Designing a minibinder against a Clostridioides HK97 gp10 family phage protein

Target sequence: MSMEWNGFSELQQKLENLEKKVSNEIVDKALDGGSEVLLNGQKETVSVLTGNLLQSLGTFDKKGSGANKKVNVGIAHNQNRAATYGYYQEYGTTKMAGTSWMRRAWNMKIGEASSKIKEVLKESLKR

Starting binder sequence: MSLLEELKERASKDMSDDEIFDLAVEIFIEMQLEIEITYPEPKPGDPAIPNQVKLSKKKKKKSQ

All structures and binding effects here are model predictions, so experiments might show something different.

Q: In the starting binder, Leu4 touches target Phe8 and Leu11, Asp22 forms a salt bridge with target Lys126, and Asp17 and Ala24 make little contact. Explain what L4W, D17F, D22I and A24G do to binding.

A: They enhance predicted binding, making this the best design so far. Trp4 adds target Trp5 and Leu15, Phe17 meets target Glu10, Leu11 and Lys14, and Ile22 keeps contact without the salt bridge. Broader hydrophobic cover of this target helix probably helps, though no single change can be credited.

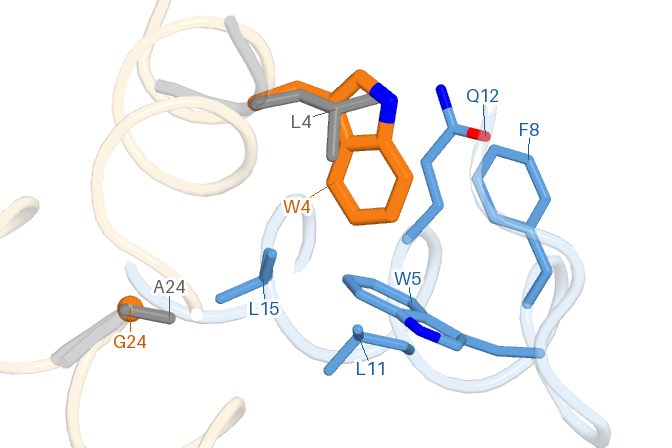
L4W and A24G near target Trp5, Phe8, Leu11 and Leu15, with old side chains gray, new ones orange and target residues blue. The close-ups each come from a single predicted structure, whose polar contacts are dashed; some don't hold up in repeat predictions, and the text doesn't count them.

Q: On the binder's second helix, Phe21, Val25 and Phe28 surround target Leu18, the latter two also touching target Leu125. Tell me whether the F21E, V25A, F28Q variant gains or loses affinity.

A: It loses much of its predicted affinity. Glu21 pairs with target Lys14, Ala25 hardly reaches the target, and Gln28 retains only target Glu19. Stripping so much nonpolar packing at once is the likely cause.

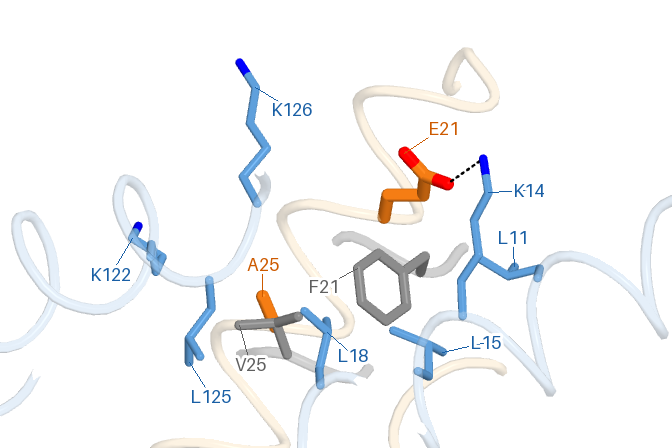
F21E and V25A near target Lys14, Leu18 and Leu125.

Q: Binder Glu26 and Lys57 form salt bridges with target Lys122 and Glu19, respectively, and Ile29 rests against target Leu121 and Leu125. Is binding preserved with E26F, I29T and K57H?

A: No, predicted binding is greatly reduced. Both salt bridges vanish, Phe26 finds no stable partner, and Thr29 only grazes target Leu121. Lost charge pairing and poorer leucine cover may both contribute.

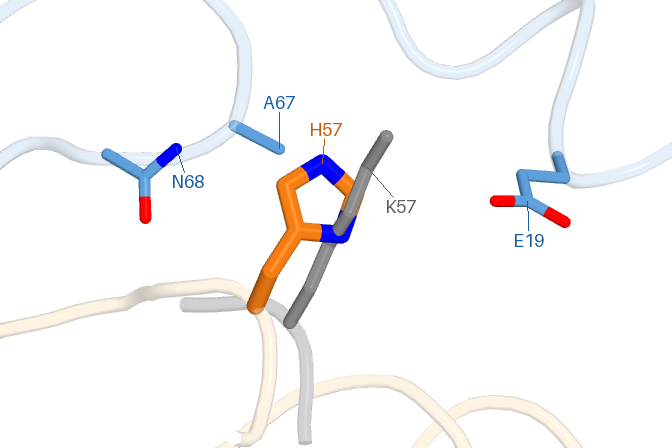
K57H near target Glu19, Ala67 and Asn68.

Q: In the binder's second strand, Gln52 and Lys54 touch target Lys70, while Val53 contacts target Leu31, Ser35 and Leu38 and pairs backbones with target Val71. Explain what Q52D, V53R and K54M do to binding.

A: They impair predicted binding. The binder shifts, and all three positions lose steady contact. A long, charged arginine plausibly fits badly in the largely nonpolar site that valine occupies.

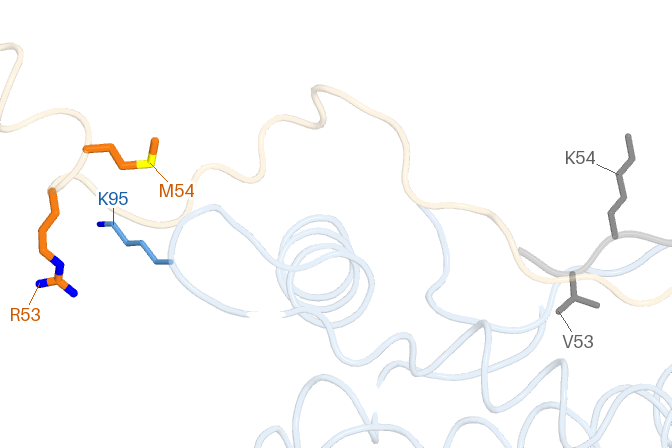
V53R and K54M near target Lys95, with the old binder overlaid on the new pose.

Q: Binder Glu26 pairs with target Lys122, Phe28 and Ile29 share target Leu125, and Lys54 touches target Lys70. Does the E26M, F28W, I29S, K54Y variant gain or lose affinity?

A: It loses heavily in computed affinity. Met26 and Ser29 disengage and Trp28 misses target Leu125, while Tyr54 keeps its partner. As in the I29T trial, a looser hold on this target helix seems responsible.

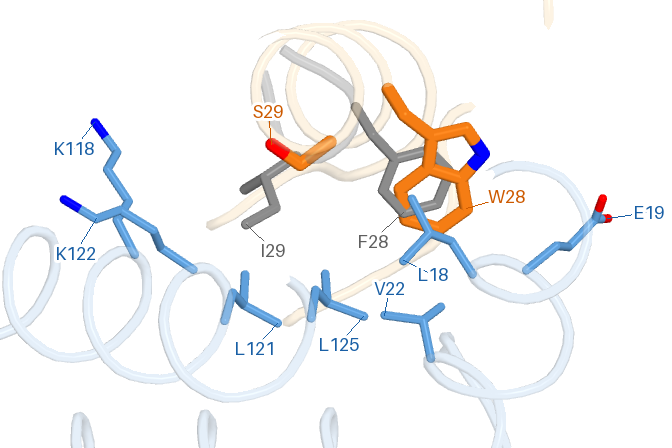
F28W and I29S near target Leu18, Val22, Leu121 and Leu125.

Q: Binder Leu3 grazes target Leu15, Phe21 covers target Leu11, Leu15 and Leu18, Leu55 touches target Val27 and Leu121, and Lys57 pairs with target Glu19. Is binding preserved with L3M, F21Y, L55M and K57A?

A: Yes, predicted binding is essentially preserved, but the changes are not kept. Tyr21 retains the ring's packing and hydrogen-bonds to the backbone of target Leu125. The strand slides, pairing Met55 with target Val71 and Ala57 with target Lys69, apparently an even trade.

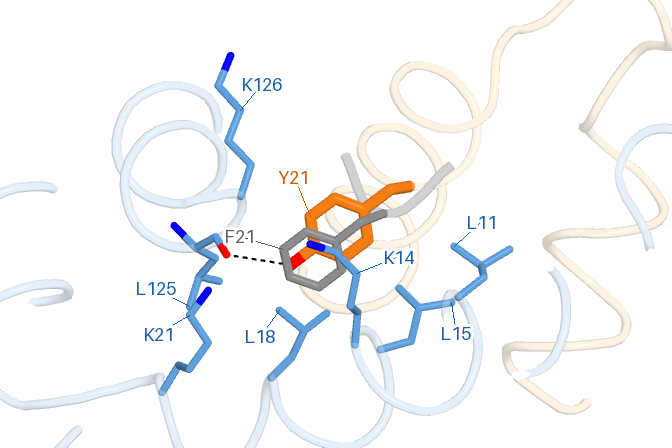
F21Y near target Leu11, Leu15, Leu18 and Leu125.

Q: Binder Ile35 touches target Ile117 and Lys118, Pro47 skims target Ala83 and Tyr87, and Asn51 hydrogen-bonds to target Gln42 and Val73. Explain what I35V, P47K and N51L do to binding.

A: They enhance modelled binding and join the best design so far. Leu51 keeps the backbone bond to target Val73 and reaches target Met102 and Trp106, Val35 adds target Ser114, and Lys47 stays peripheral. Leucine probably suits its nonpolar neighbours better than asparagine, although its effect is not isolated.

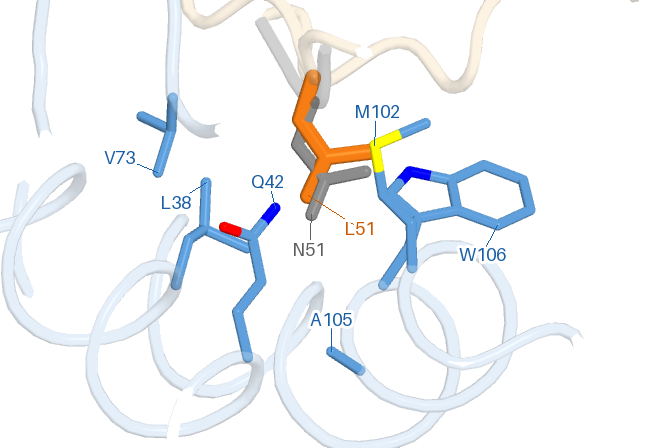
N51L near target Gln42, Val73, Met102 and Trp106.

Q: Binder Phe21 covers target Leu11, Leu15 and Leu18, while Val35 and Ile37, in the first strand, line the target helix from Ile110 to Lys118. Tell me whether the F21D, V35L, I37L variant gains or loses affinity.

A: Neither; predicted affinity is about the same, and the variant is set aside. Asp21 forms a salt bridge with target Lys14, Leu37 retains only its backbone bond, and the shifted binder's first helix meets target Trp5. These gains may offset the lost packing.

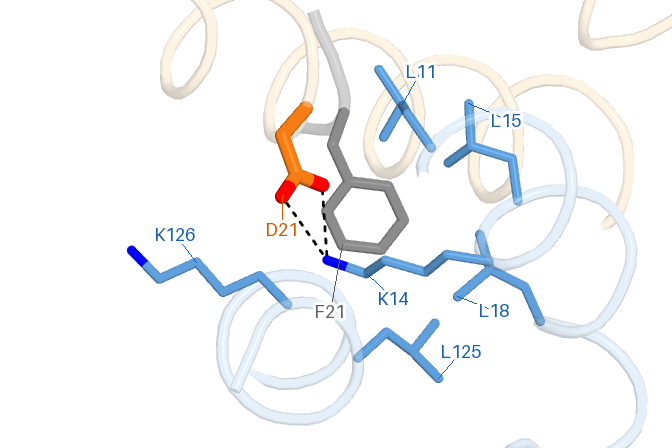
F21D near target Leu11, Lys14 and Leu18.

Q: Binder Ile49 brushes target Met102, Lys54 lies against target Lys70, and Ser56 skims target Ala67 and Asn68. Is binding preserved with I49R, K54E and S56T?

A: Yes, it is essentially preserved in the prediction, and the best design so far stands. Glu54 still touches target Lys70, without a salt bridge, while Arg49 and Thr56 remain marginal. So little altered contact probably explains the tie.

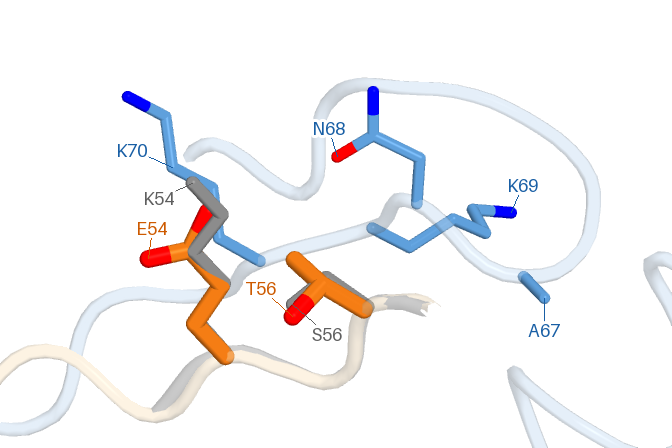
K54E and S56T near target Ala67, Asn68 and Lys70.

Q: Binder Glu26 pairs with target Lys122, Ile49 grazes target Met102, and Gln52 and Lys54 touch target Lys70. Explain what E26K, I49M, Q52H and K54V do to binding.

A: They severely impair predicted binding. The binder cannot be placed reliably, so contacts offer no explanation. Repulsion between binder Lys26 and target Lys122 is one possibility.

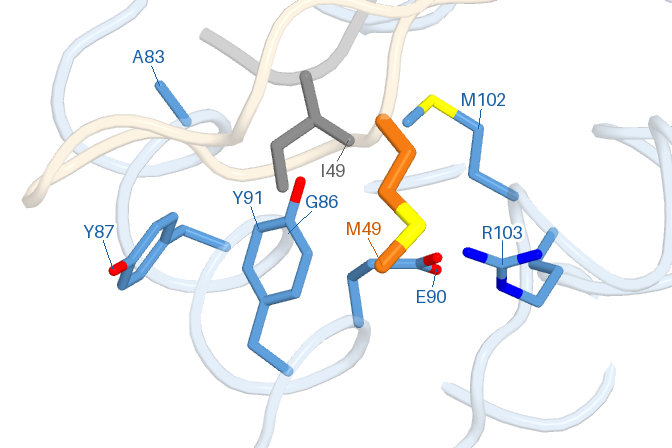
I49M near target Tyr87, Tyr91 and Met102, with the variant overlaid on the earlier pose.

Q: Binder Ile29 and Leu55 share target Leu121, Tyr39 hydrogen-bonds to target Glu90 and lies against target Trp106, and Ile49 brushes target Met102. Does the I29E, Y39W, I49H, L55Q variant gain or lose affinity?

A: It is predicted to lose a great deal of affinity. No trustworthy arrangement emerges, leaving the cause uncertain, but glutamate and glutamine would be poor partners for the nonpolar patch around target Leu121.

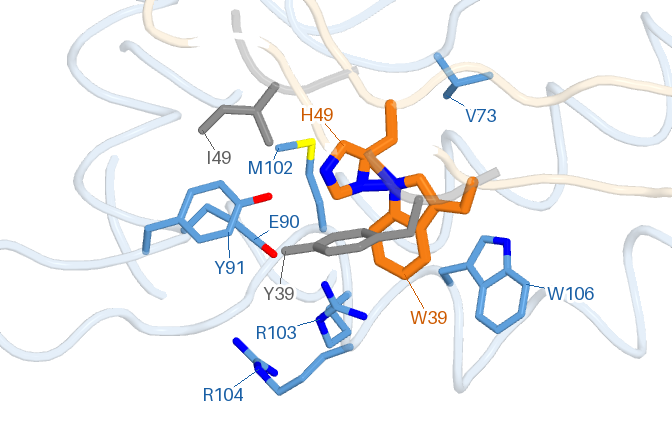
Y39W and I49H near target Glu90, Met102 and Trp106.

Q: Binder Phe17 touches target Leu11 and Lys14, Tyr39 contacts target Glu90, Met102, Arg103 and Trp106, and Pro42 meets target Tyr91. Is binding preserved with F17D, Y39N and P42K?

A: Yes, computed binding is essentially preserved, though nothing is carried forward. Asp17 and Lys42 lose steady contact, and Asn39 keeps only target Trp106. The binder resettles, perhaps compensating through Leu33 against target Leu121 and Pro40 against target Arg103.

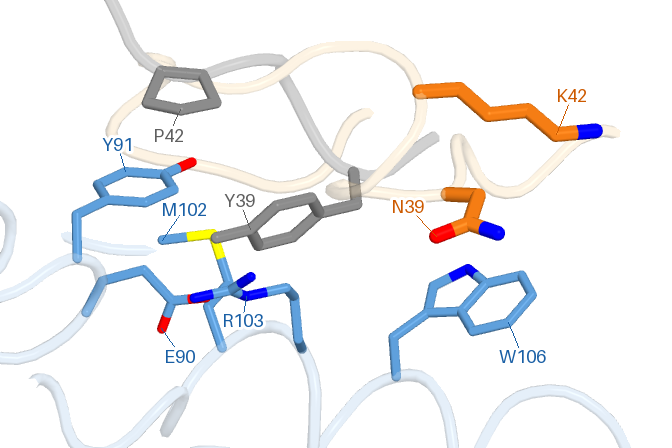
Y39N and P42K near target Glu90, Tyr91 and Trp106.

Q: Binder Phe28 touches target Leu18, Glu19, Val22 and Leu125, Ile37 sits among target Leu38, Ile110, Ala113 and Ser114, and Leu55 meets target Val27 and Leu121. Explain what F28Y, I37A and L55R do to binding.

A: They impair predicted binding. In a shifted pose, Tyr28 hydrogen-bonds to target Glu19 and Arg55 leaves its nonpolar site to pair with that same glutamate, while Ala37 rests only against target Ile110. The polar gains seem not to repay the lost hydrophobic contact.

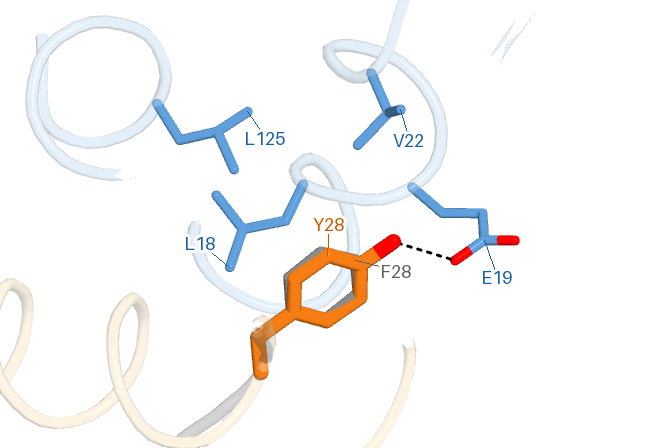
F28Y near target Leu18, Glu19, Val22 and Leu125.

Q: Binder Ile22 touches target Lys126, loop residue Ala48 skims target Ile75 and His77, and Pro50 rests on target Phe60 and Asn72. Tell me whether the I22E, A48R, P50Y variant gains or loses affinity.

A: It gains predicted affinity and becomes the best design so far. Glu22 forms salt bridges with target Lys122 and Lys126, despite nearby target Glu123. Arg48 stretches across target Phe60 and Ile75 through Asn78, hydrogen-bonding to the backbone of target Ala76. Tyr50 keeps proline's partners, and Ile49 now pairs backbones with target Ile75. Charge matching and a better-seated loop may share the credit.

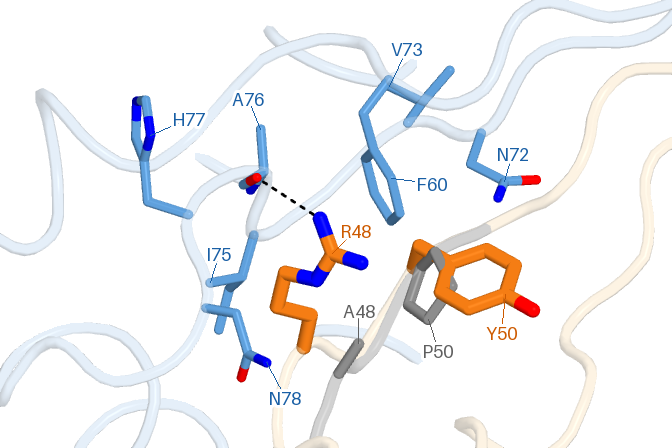
A48R and P50Y near target Phe60, Asn72, Ala76 and His77.

Q: Binder Phe17 touches target Glu10, Leu11 and Lys14, Ile37 nestles by target Leu38 and Ile110, and Arg48 follows the target loop around Ala76. Is binding preserved with F17L, I37D and R48V?

A: No, modelled binding is reduced. The binder moves, Leu17 merely brushes target Leu11, Asp37 disengages, and Val48 touches only target Phe60 and Asn72. Charge in a nonpolar site and shorter reach along the loop are plausible costs.

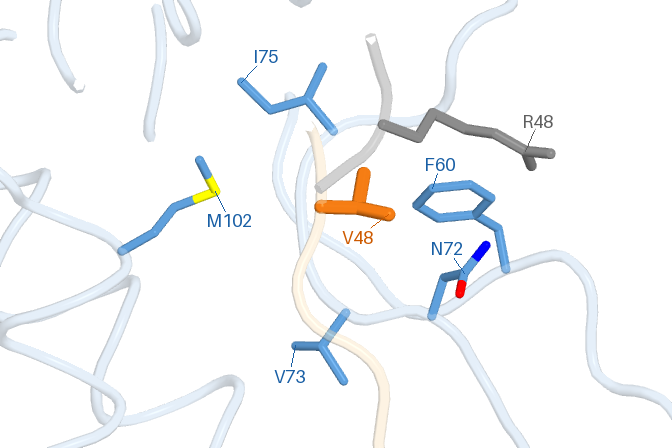
R48V near target Phe60, Asn72 and Ile75, with the old binder overlaid on the new pose.

Q: Binder Glu26 pairs with target Lys122, Glu41 has no stable partner, and Leu55 touches target Val27 and Leu121. Explain what E26Q, E41Y and L55M do to binding.

A: They leave predicted binding about unchanged and are not kept. Gln26 touches target Lys122 without a salt bridge, Tyr41 stays unengaged, and Met55 adds target Leu31. Methionine appears to stand in for leucine, and binder Glu22 may make the charge at position 26 dispensable.

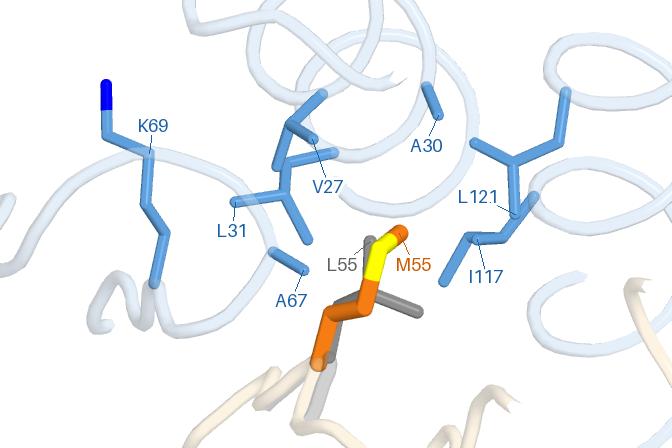
L55M near target Val27, Leu31 and Leu121.

The best design overall carries L4W, D17F, D22E (by way of isoleucine), A24G, I35V, P47K, A48R, P50Y and N51L, and is predicted to bind far better than the start.

Final sequence: MSLWEELKERASKDMSFDEIFELGVEIFIEMQLEVEITYPEPKPGDKRIYLQVKLSKKKKKKSQ

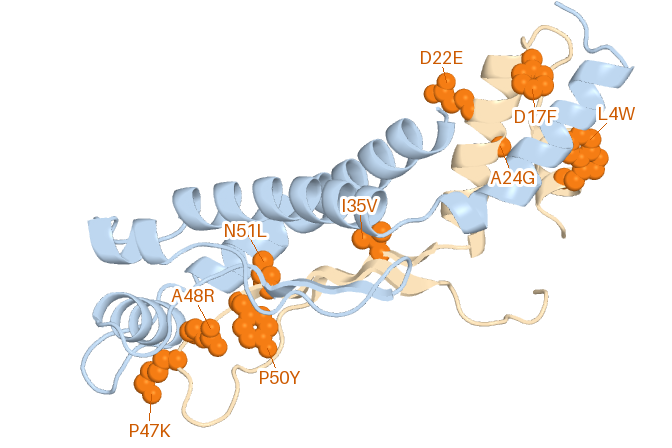
The final complex, with the target pale blue, the binder pale orange and side chains that differ from the start as orange spheres.

The predictions favor a nonpolar helical face, with binder Val25, Phe28 and Ile29 covering target Leu18, Leu121 and Leu125, and acidic residues alongside for target Lys122 and Lys126. They also favor hydrophobic side chains at binder positions 35, 37, 51, 53 and 55, with the second strand paired to the target backbone from Lys69 to Val73. Binder Trp4, Phe17, Arg48 and Tyr50 accompany gains, though always in company with other changes. Binder positions 17, 21 and 39 contribute aromatic contacts, yet tolerate some polar replacements when the binder resettles.

The predictions disfavor variants that strip the helical face, make binder position 29 polar, put lysine at 26, shrink 37 to alanine, or place a charge at 37, 53 or 55.